The target is coenzyme PQQ synthesis protein D (PqqD) from Clostridium collagenovorans.

Target sequence: MIQDVIWETKGLIKKIEVINMEIKLNKNIVYRYESKLFGGKTFIFNINDQKILLSDILAFDILRLIENEARSVEEIICTMNEKYKRDISDKIRVFISKMCSNQILIQN

Starting nanobody, numbered sequentially along the chain: QVQLVESGGGLVQPGGRLRLSCAASGFTSSIYLMQWYRQSPGTERELVAAILSSDGATDYGDSVKGRFTISRDNAKTTVYLEMNSLKPEDTATYYCSARTARADYWGRGTQVTVSS

Backbone model:
């Protein structure tokens, strides 16, 4: 009961922080898009730990959008929805969450 | 010192077979992608085959699908290109390439000539 309330409150606070959070590319991240291989893949590298993540063209577009300037999650979503001419907001939120968990993207 | 050394090129008749090797050494950054490219006189370099270091997934240029096979040894320091059913249009210098987070590396190339 009390533990459940604490858990729910933590989750809500985390959601609010993600929505309002400005996101930037971590300094030690390199990314490359291989358009002619495997149907198109984005390779994302953390130079510090040698980890490599694979993603798609949406990843490349988002990373390029923010590589020189931090942007809010809402701004990223609006820009990508306009570029792709459809609502891909949930896919973008999942991507941002995954990239933050892997220290590819960080809070500004 | 980073090196990519190709070998196995030569002269072969149409319909013949060749196996190219590329030995990688001296890399301090992880190689994520090994590739074979080729270039004929008067043309641009074209992708032949690629292999991912992570899971060994492969991809091929349209002109060689079903005839060529890229593979690697267990140590992942050598990649191979098995070339079957060779055609005169496969005549080219074949280059090994390695991609890391920091840079692309190229070998000197090995000549493959398919002629009757």
């Amino acid at each position: 009961m009390i533990q459940d309330v604490i858990w729910e409150t933590k989750g809500l606070i985390k959601k609010i922080e993600v929505i309002n959070m400005e996101i930037k590319l971590n300094k030690n991240i390199v990314y490359r898009y291989e358009s002619k291989l495997f149907g198109g893949k984005t390779f994302i590298f953390n130079i510090n730990d040698q980890k490599i993540l694979l993603s798609d063209i949406l990843a490349f577009d988002i990373l390029r959008l923010i590589e020189n300037e931090a942007r809010s999650v809402e701004e990223i979503i609006c820009t990508m929805n306009e570029k792709y001419k459809r609502d891909i907001s949930d896919k973008i939120r999942v991507f941002i969450s995954k990239m933050c968990s892997n220290q590819i993207l960080i809070q500004n | 010192q980073v090196q990519l050394v190709e070998s196995g090129g030569g002269l072969v008749q149409p319909g013949g077979r060749l196996r190219l090797s590329c030995a990688a050494s001296g890399f301090t950054s992880s190689i994520y992608l090994m590739q074979w490219y080729r270039q004929s006189p008067g043309t641009e370099r074209e992708l032949v085959a690629a292999i991912l270091s992570s899971d060994g997934a492969t991809d091929y240029g349209d002109s060689v699908k079903g005839r060529f096979t890229i593979s690697r040894d267990n140590a992942k320091t050598t990649v191979y290109l098995e070339m079957n059913s060779l055609k005169p249009e496969d005549t080219a210098t074949y280059y090994c390439s390695a991609r890391t987070a920091r840079a692309d590396y190229w070998g000197r190339g090995t000549q493959v000539t398919v002629s009757s």

All structures and binding effects here are computed, and only experiments could confirm them.

What does p.Tyr32Phe/p.Asp59Pro do to the starting nanobody? In CDR1, Tyr32 hydrogen-bonds to target Glu34 and packs against Phe43, Phe45 and Ile52. In CDR2, Asp59 contacts target Leu37 and Phe38 and hydrogen-bonds to the Phe38 backbone.

Result: The pair is predicted to be strongly deleterious, with no reliable binding pose. Phenylalanine lacks the hydroxyl and proline constrains the backbone, so either could be responsible.

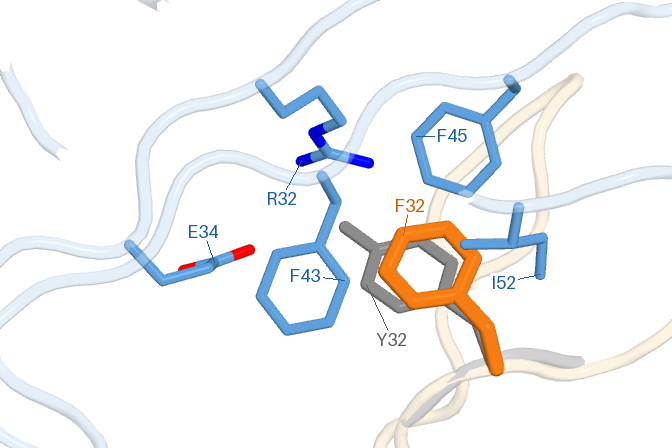
The p.Tyr32Phe variant is overlaid on the earlier pose near target Glu34, Phe43, Phe45 and Ile52, with the old side chain gray, the new orange and the target blue. These views use one predicted model apiece and draw its polar contacts as dashes; the discussion ignores those that don't recur across predictions.

How does p.Ser30Asn/p.Ala103Gln fare? Ser30 in CDR1 hydrogen-bonds to target Gln50, while Ala103 in CDR3 grazes target Arg32.

Result: The variant is predicted to be neutral and is set aside. Asn30 packs against target Gln50 with a backbone hydrogen bond, apparently an even trade, and Gln103 stays peripheral.

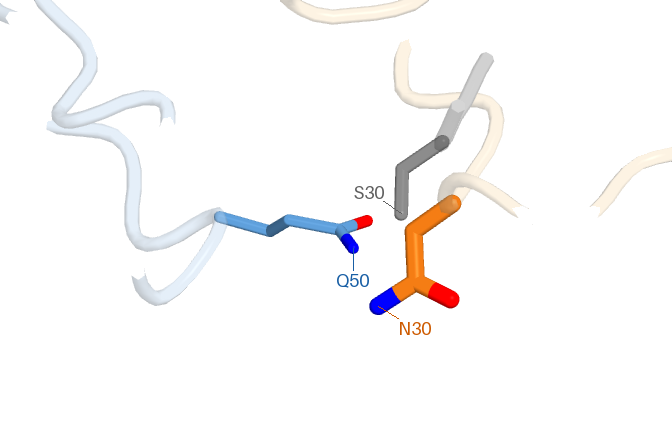
The p.Ser30Asn edit is shown beside target Gln50.

What about p.Ser30Thr/p.Ala50Trp? Ser30 has its bond to target Gln50, and Ala50 in CDR2 rests against target Leu37.

Result: The predicted effect is deleterious. Thr30 hardly reaches target Gln50. Trp50 contacts target Leu37 and Phe38, but binder Leu52 loses its Phe38 packing and Asp59 its hydrogen bond, suggesting that the large ring displaces useful neighbors.

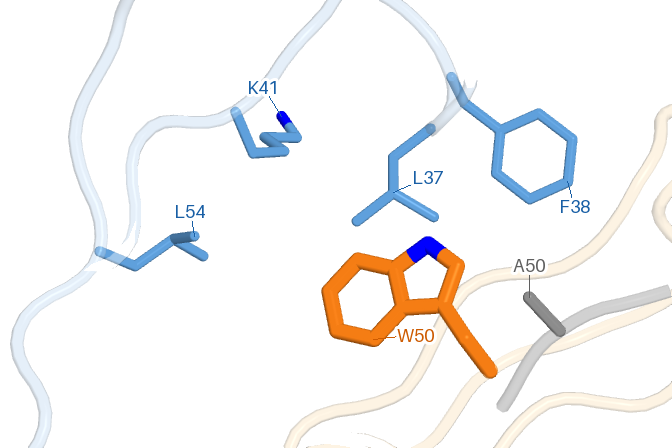
The p.Ala50Trp edit is shown with target Leu37 and Phe38.

What follows from p.Ala57Leu/p.Arg99Met? Ala57 in CDR2 only brushes target Phe38. Arg99 in CDR3 forms a salt bridge with target Glu34 but lies near the positive target Arg32.

Result: This pair is predicted to be beneficial and becomes the working design. Leu57 packs on target Phe38, and Met99 on Arg32, Glu34, Phe43 and Phe45. New hydrophobic contact and relief of charge repulsion plausibly outweigh the lost salt bridge and some lost packing by binder Ala50 and Leu52.

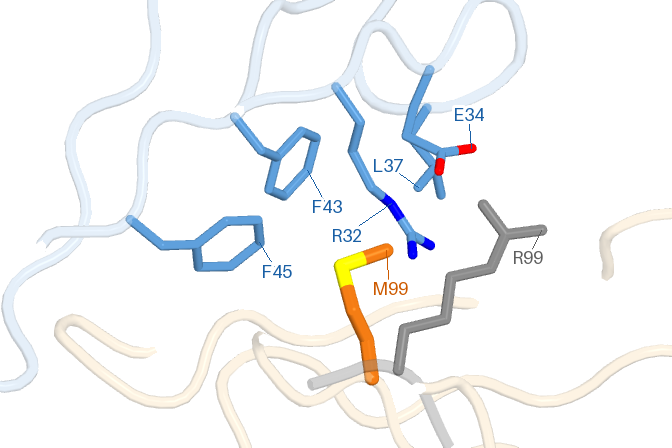
The p.Arg99Met edit is shown among target Arg32, Glu34, Phe43 and Phe45.

Where does p.Ser30Phe/p.Ser54Ile lead? Ser30 still bonds to target Gln50, and Ser54 in CDR2 skims target Ile52.

Result: The prediction is neutral, so the working design stands. Phe30 packs on target Gln50 and Ile54 on target Ile52, perhaps just repaying the lost hydrogen bond.

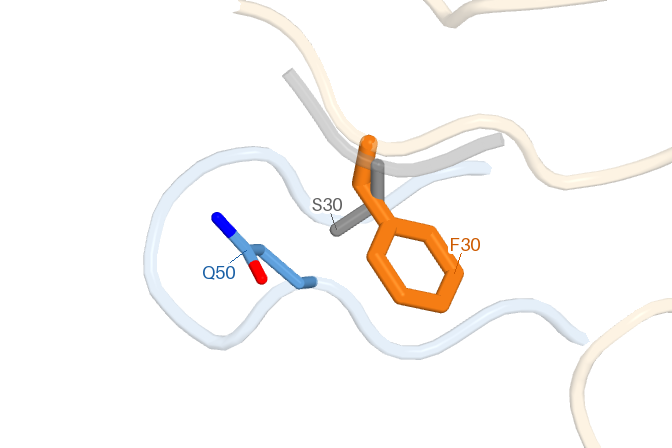
The p.Ser30Phe edit is shown beside target Gln50.

And p.Ser30His/p.Ser54Arg? The same two serines are replaced, one bonded to target Gln50, the other just short of packing on target Ile52.

Result: The variant is predicted to be strongly beneficial and is carried forward. His30 packs on target Gln50, while Arg54 both packs on target Ile52 and hydrogen-bonds to its backbone. Binder Ala101 also gains target Ile47. The backbone bond, which an isoleucine side chain cannot make, may explain the gain, though neither edit is tested alone.

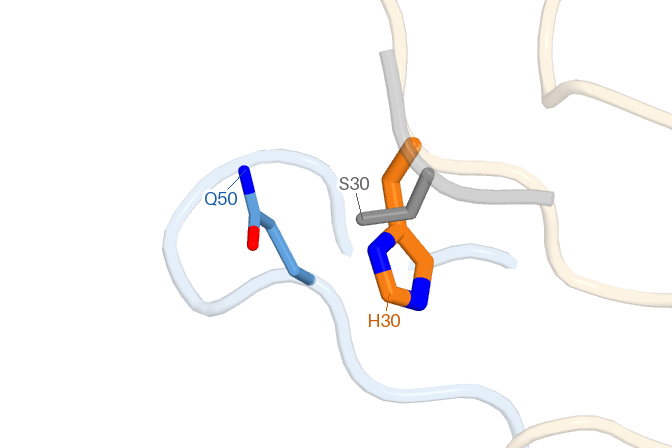
The p.Ser30His edit is shown beside target Gln50.

What happens with p.Leu33Lys/p.Arg54Ala? Leu33 in CDR1 lies against target Leu37 and Phe38, and Arg54 holds target Ile52.

Result: A strongly deleterious effect is predicted, and no dependable pose emerges. Lysine would bring charge to a greasy loop, and alanine cannot supply the side-chain hydrogen bond.

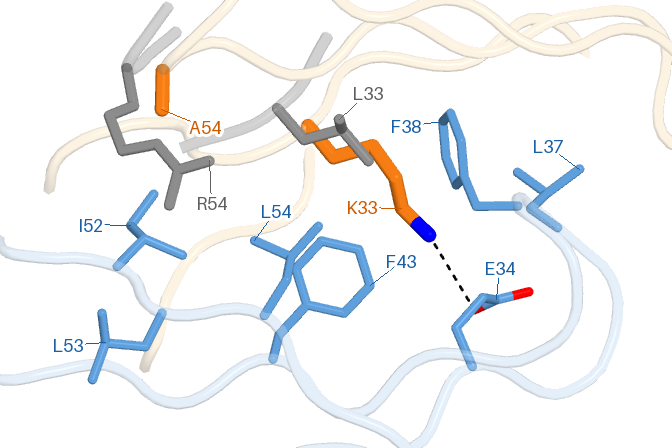
The p.Leu33Lys/p.Arg54Ala edits are shown with target Leu37, Phe38 and Ile52.

How does the interface respond to p.Tyr32Arg/p.Gln35Asn? Tyr32 now packs against target Phe45, Gln50 and Ile52, while Gln35 in CDR1 grazes target Leu37.

Result: These edits are predicted to be strongly deleterious. Asn35 remains marginal. Binder Arg32 keeps target Phe45 and Gln50 and bonds to the backbone of target Asn46 and Asp49, but loses Ile52, and His30 loses its packing. The new bonds seem a poor substitute for the aromatic ring.

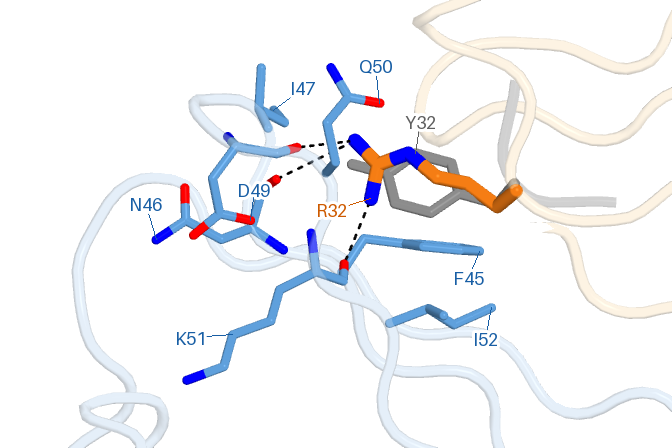
The p.Tyr32Arg edit is shown with target Phe45, Asn46, Asp49, Gln50 and Ile52.

What does p.His30Gly/p.Arg54Glu bring? His30 leans on target Gln50, and Arg54 packs and hydrogen-bonds at target Ile52.

Result: The variant is predicted to be strongly deleterious. Both new residues make only glancing contact, and binder Leu33 and Met99 each lose a hydrophobic partner. Glycine has no side chain to pack, and glutamate cannot donate a hydrogen bond to a backbone carbonyl, which probably matters here.

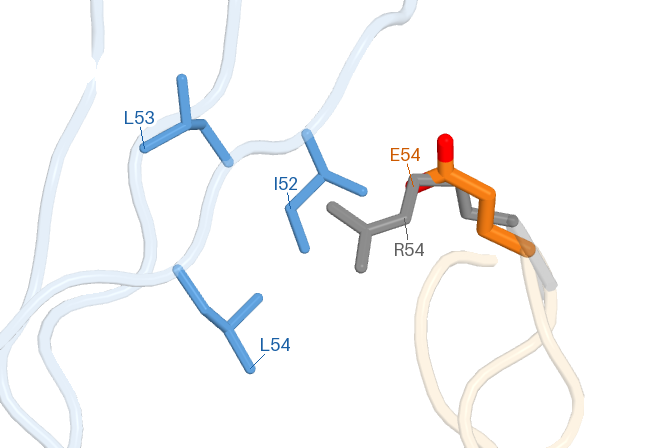
The p.Arg54Glu edit is shown near target Ile52, Leu53 and Leu54.

How does CDR3 take p.Ala101Trp/p.Asp104Glu? Ala101 sits against target Phe45 and Ile47. Asp104 forms a salt bridge with target Arg32, near the negative target Glu34.

Result: The predicted outcome is strongly deleterious. Trp101 adds target Val30 and a backbone hydrogen bond to target Arg32, but Glu104 makes no lasting contact, and packing shifts elsewhere. The bulky ring may move the loop, or the longer acid may miss its partner.

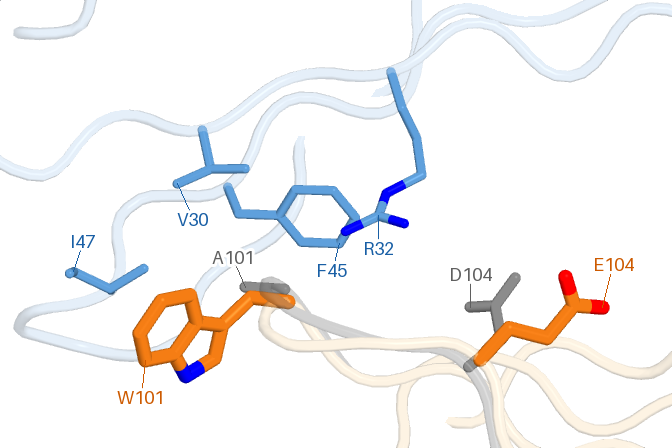
The p.Ala101Trp/p.Asp104Glu edits are shown with target Val30, Arg32, Phe45 and Ile47.

What of p.Leu33Arg/p.Asp104Lys? Leu33 covers target Leu37 and Phe38, and Asp104 pairs with target Arg32.

Result: This too is predicted to be strongly deleterious, without a credible pose. Likely liabilities are a charge against the hydrophobic loop and a lysine facing the target's arginine.

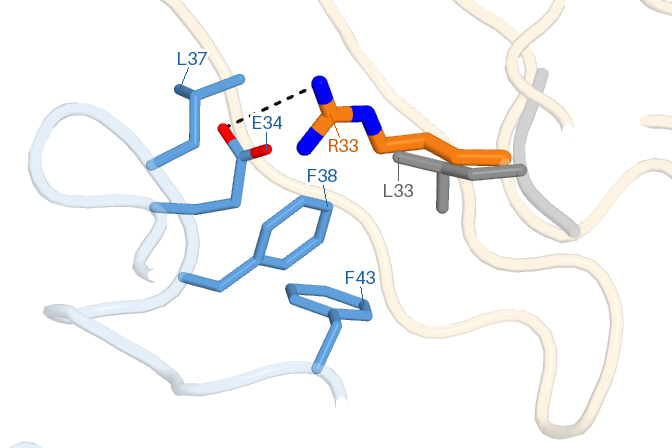
The p.Leu33Arg edit is shown with target Glu34, Leu37, Phe38 and Phe43.

What changes with p.Arg54Gln/p.Thr100Ala? Arg54 has its two interactions with target Ile52, while Thr100 in CDR3 only brushes target Phe45.

Result: The pair is predicted to be beneficial and becomes the working design. Gln54 keeps both interactions, so they need no positive charge. Ala100 makes little contact, but binder Ala101 and Arg102 gain target Val30, Tyr32 gains target Lys51, and Asp104 is no longer close to target Glu34. A subtle resettling of the binder may underlie the gain.

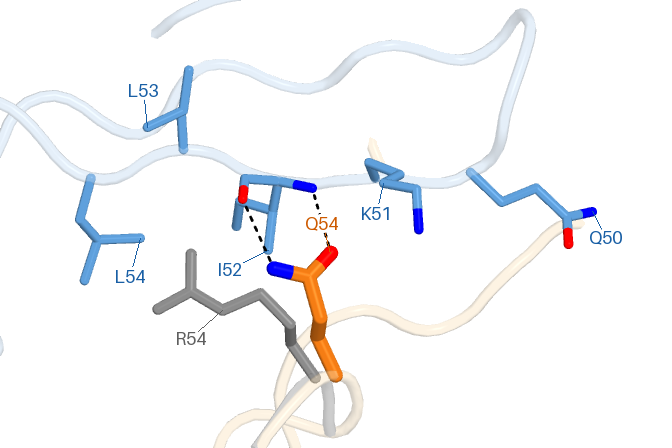
The p.Arg54Gln edit is shown with target Gln50, Lys51 and Ile52.

What is the effect of p.Tyr32Phe/p.Leu52Ser? Tyr32 contacts target Phe45, Gln50, Lys51 and Ile52. Binder Leu52 in CDR2 packs on target Ile52 and Leu54.

Result: The edits are predicted to be strongly deleterious. Phe32 retains only target Phe45 and Ile52, Ser52 has no stable contact, and Gln54 loses its hydrogen bond. Trimming both side chains probably loosens the hold on this strand.

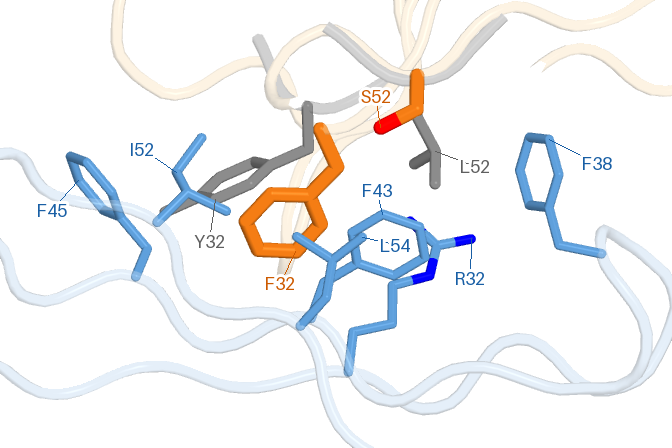
For p.Tyr32Phe/p.Leu52Ser, the old binder is overlaid on the new pose near target Phe45, Ile52 and Leu54.

How does p.Leu57Phe/p.Ala101Val compare? Leu57 packs on target Phe38, and Ala101 on target Val30, Phe45 and Ile47.

Result: The prediction is strongly deleterious. Phe57 scarcely meets target Phe38, Val101 loses target Ile47, and binder Tyr32 and Leu33 each lose a contact. Both replacements are larger yet touch less, suggesting that shape matters more than hydrophobic bulk.

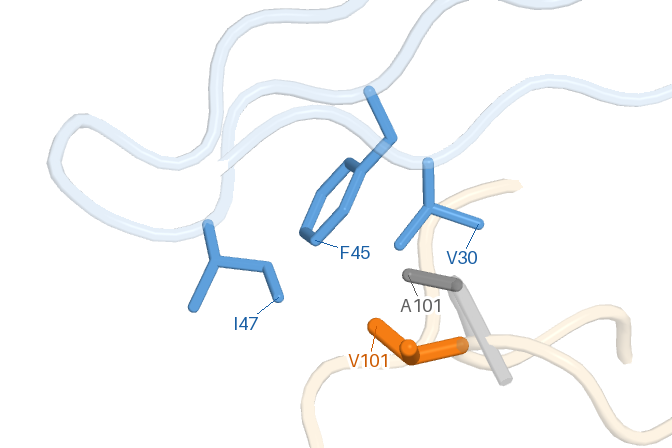
The p.Ala101Val edit is shown with target Val30, Phe45 and Ile47.

What comes of p.Tyr32Asp/p.Leu33Phe? Tyr32 spans target Phe45 and Gln50 through Ile52, and Leu33 meets target Leu37 and Phe38.

Result: This variant is predicted to be strongly deleterious. Phe33 keeps both partners and adds target Phe43, but Asp32 only skims target Gln50 and Ile52, and binder His30 and Ala101 lose packing. A short acid replacing the broad ring is the likelier cause.

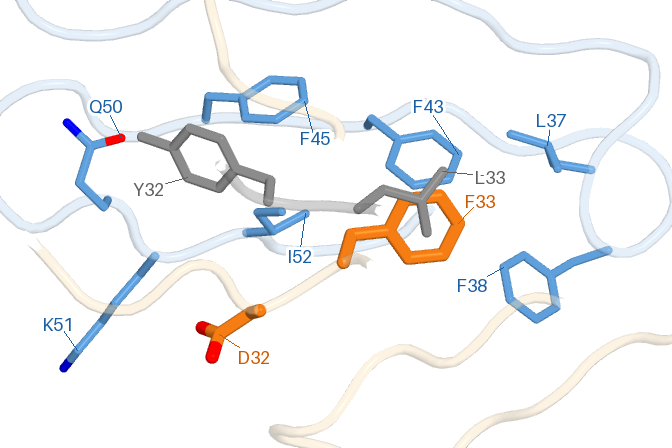
The p.Tyr32Asp/p.Leu33Phe edits are shown with target Leu37, Phe38, Phe43, Phe45, Gln50 and Ile52.

And what about p.Tyr32Arg/p.Leu33Ile? Again Tyr32 starts against target Phe45, Gln50, Lys51 and Ile52, and Leu33 against target Leu37 and Phe38.

Result: The pair is predicted to be deleterious and is not kept. Binder Arg32 preserves most of the packing and hydrogen-bonds to target Gln50, while Ile33 moves to target Phe43 and Phe45. Binder His30, Leu52 and Met99 each lose a contact, so the rearrangement apparently costs more than it adds.

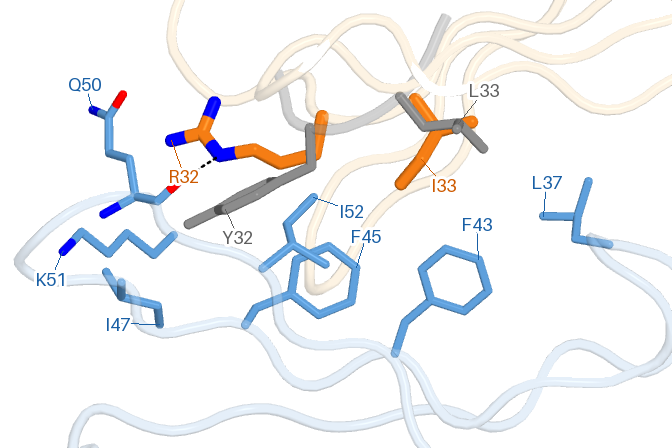
The p.Tyr32Arg/p.Leu33Ile edits are shown with target Phe43, Phe45, Gln50 and Ile52.

The best design overall carries p.Ser30His/p.Ser54Gln/p.Ala57Leu/p.Arg99Met/p.Thr100Ala. It is predicted to bind far better than the start, with a confidently modelled interface.

Final sequence: QVQLVESGGGLVQPGGRLRLSCAASGFTSHIYLMQWYRQSPGTERELVAAILSQDGLTDYGDSVKGRFTISRDNAKTTVYLEMNSLKPEDTATYYCSAMAARADYWGRGTQVTVSS

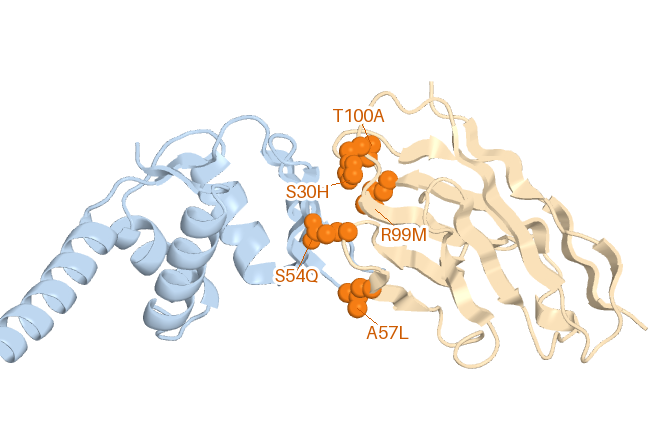
The final complex shows the target in pale blue, the binder in pale orange, and side chains differing from the start as orange spheres.

What, then, does this target want? Although the edits all come in pairs, the predictions favor well-fitted packing with a few polar anchors. Binder Tyr32, Met99 and a small Ala101 surround target Phe45. Binder Leu33, Leu47 and Leu57 cover the target's Leu37 and Phe38 loop, where Asp59 bonds to the backbone. Along the target strand from Gln50 to Leu54, the predictions favor binder His30, Leu52 and a long hydrogen-bond donor at position 54, while Asp104 pairs with target Arg32. They disfavor variants that replace binder Tyr32, put positive charge at 33 or 104, remove the donor at 54, shrink Leu52, or add bulk at 50 or 101.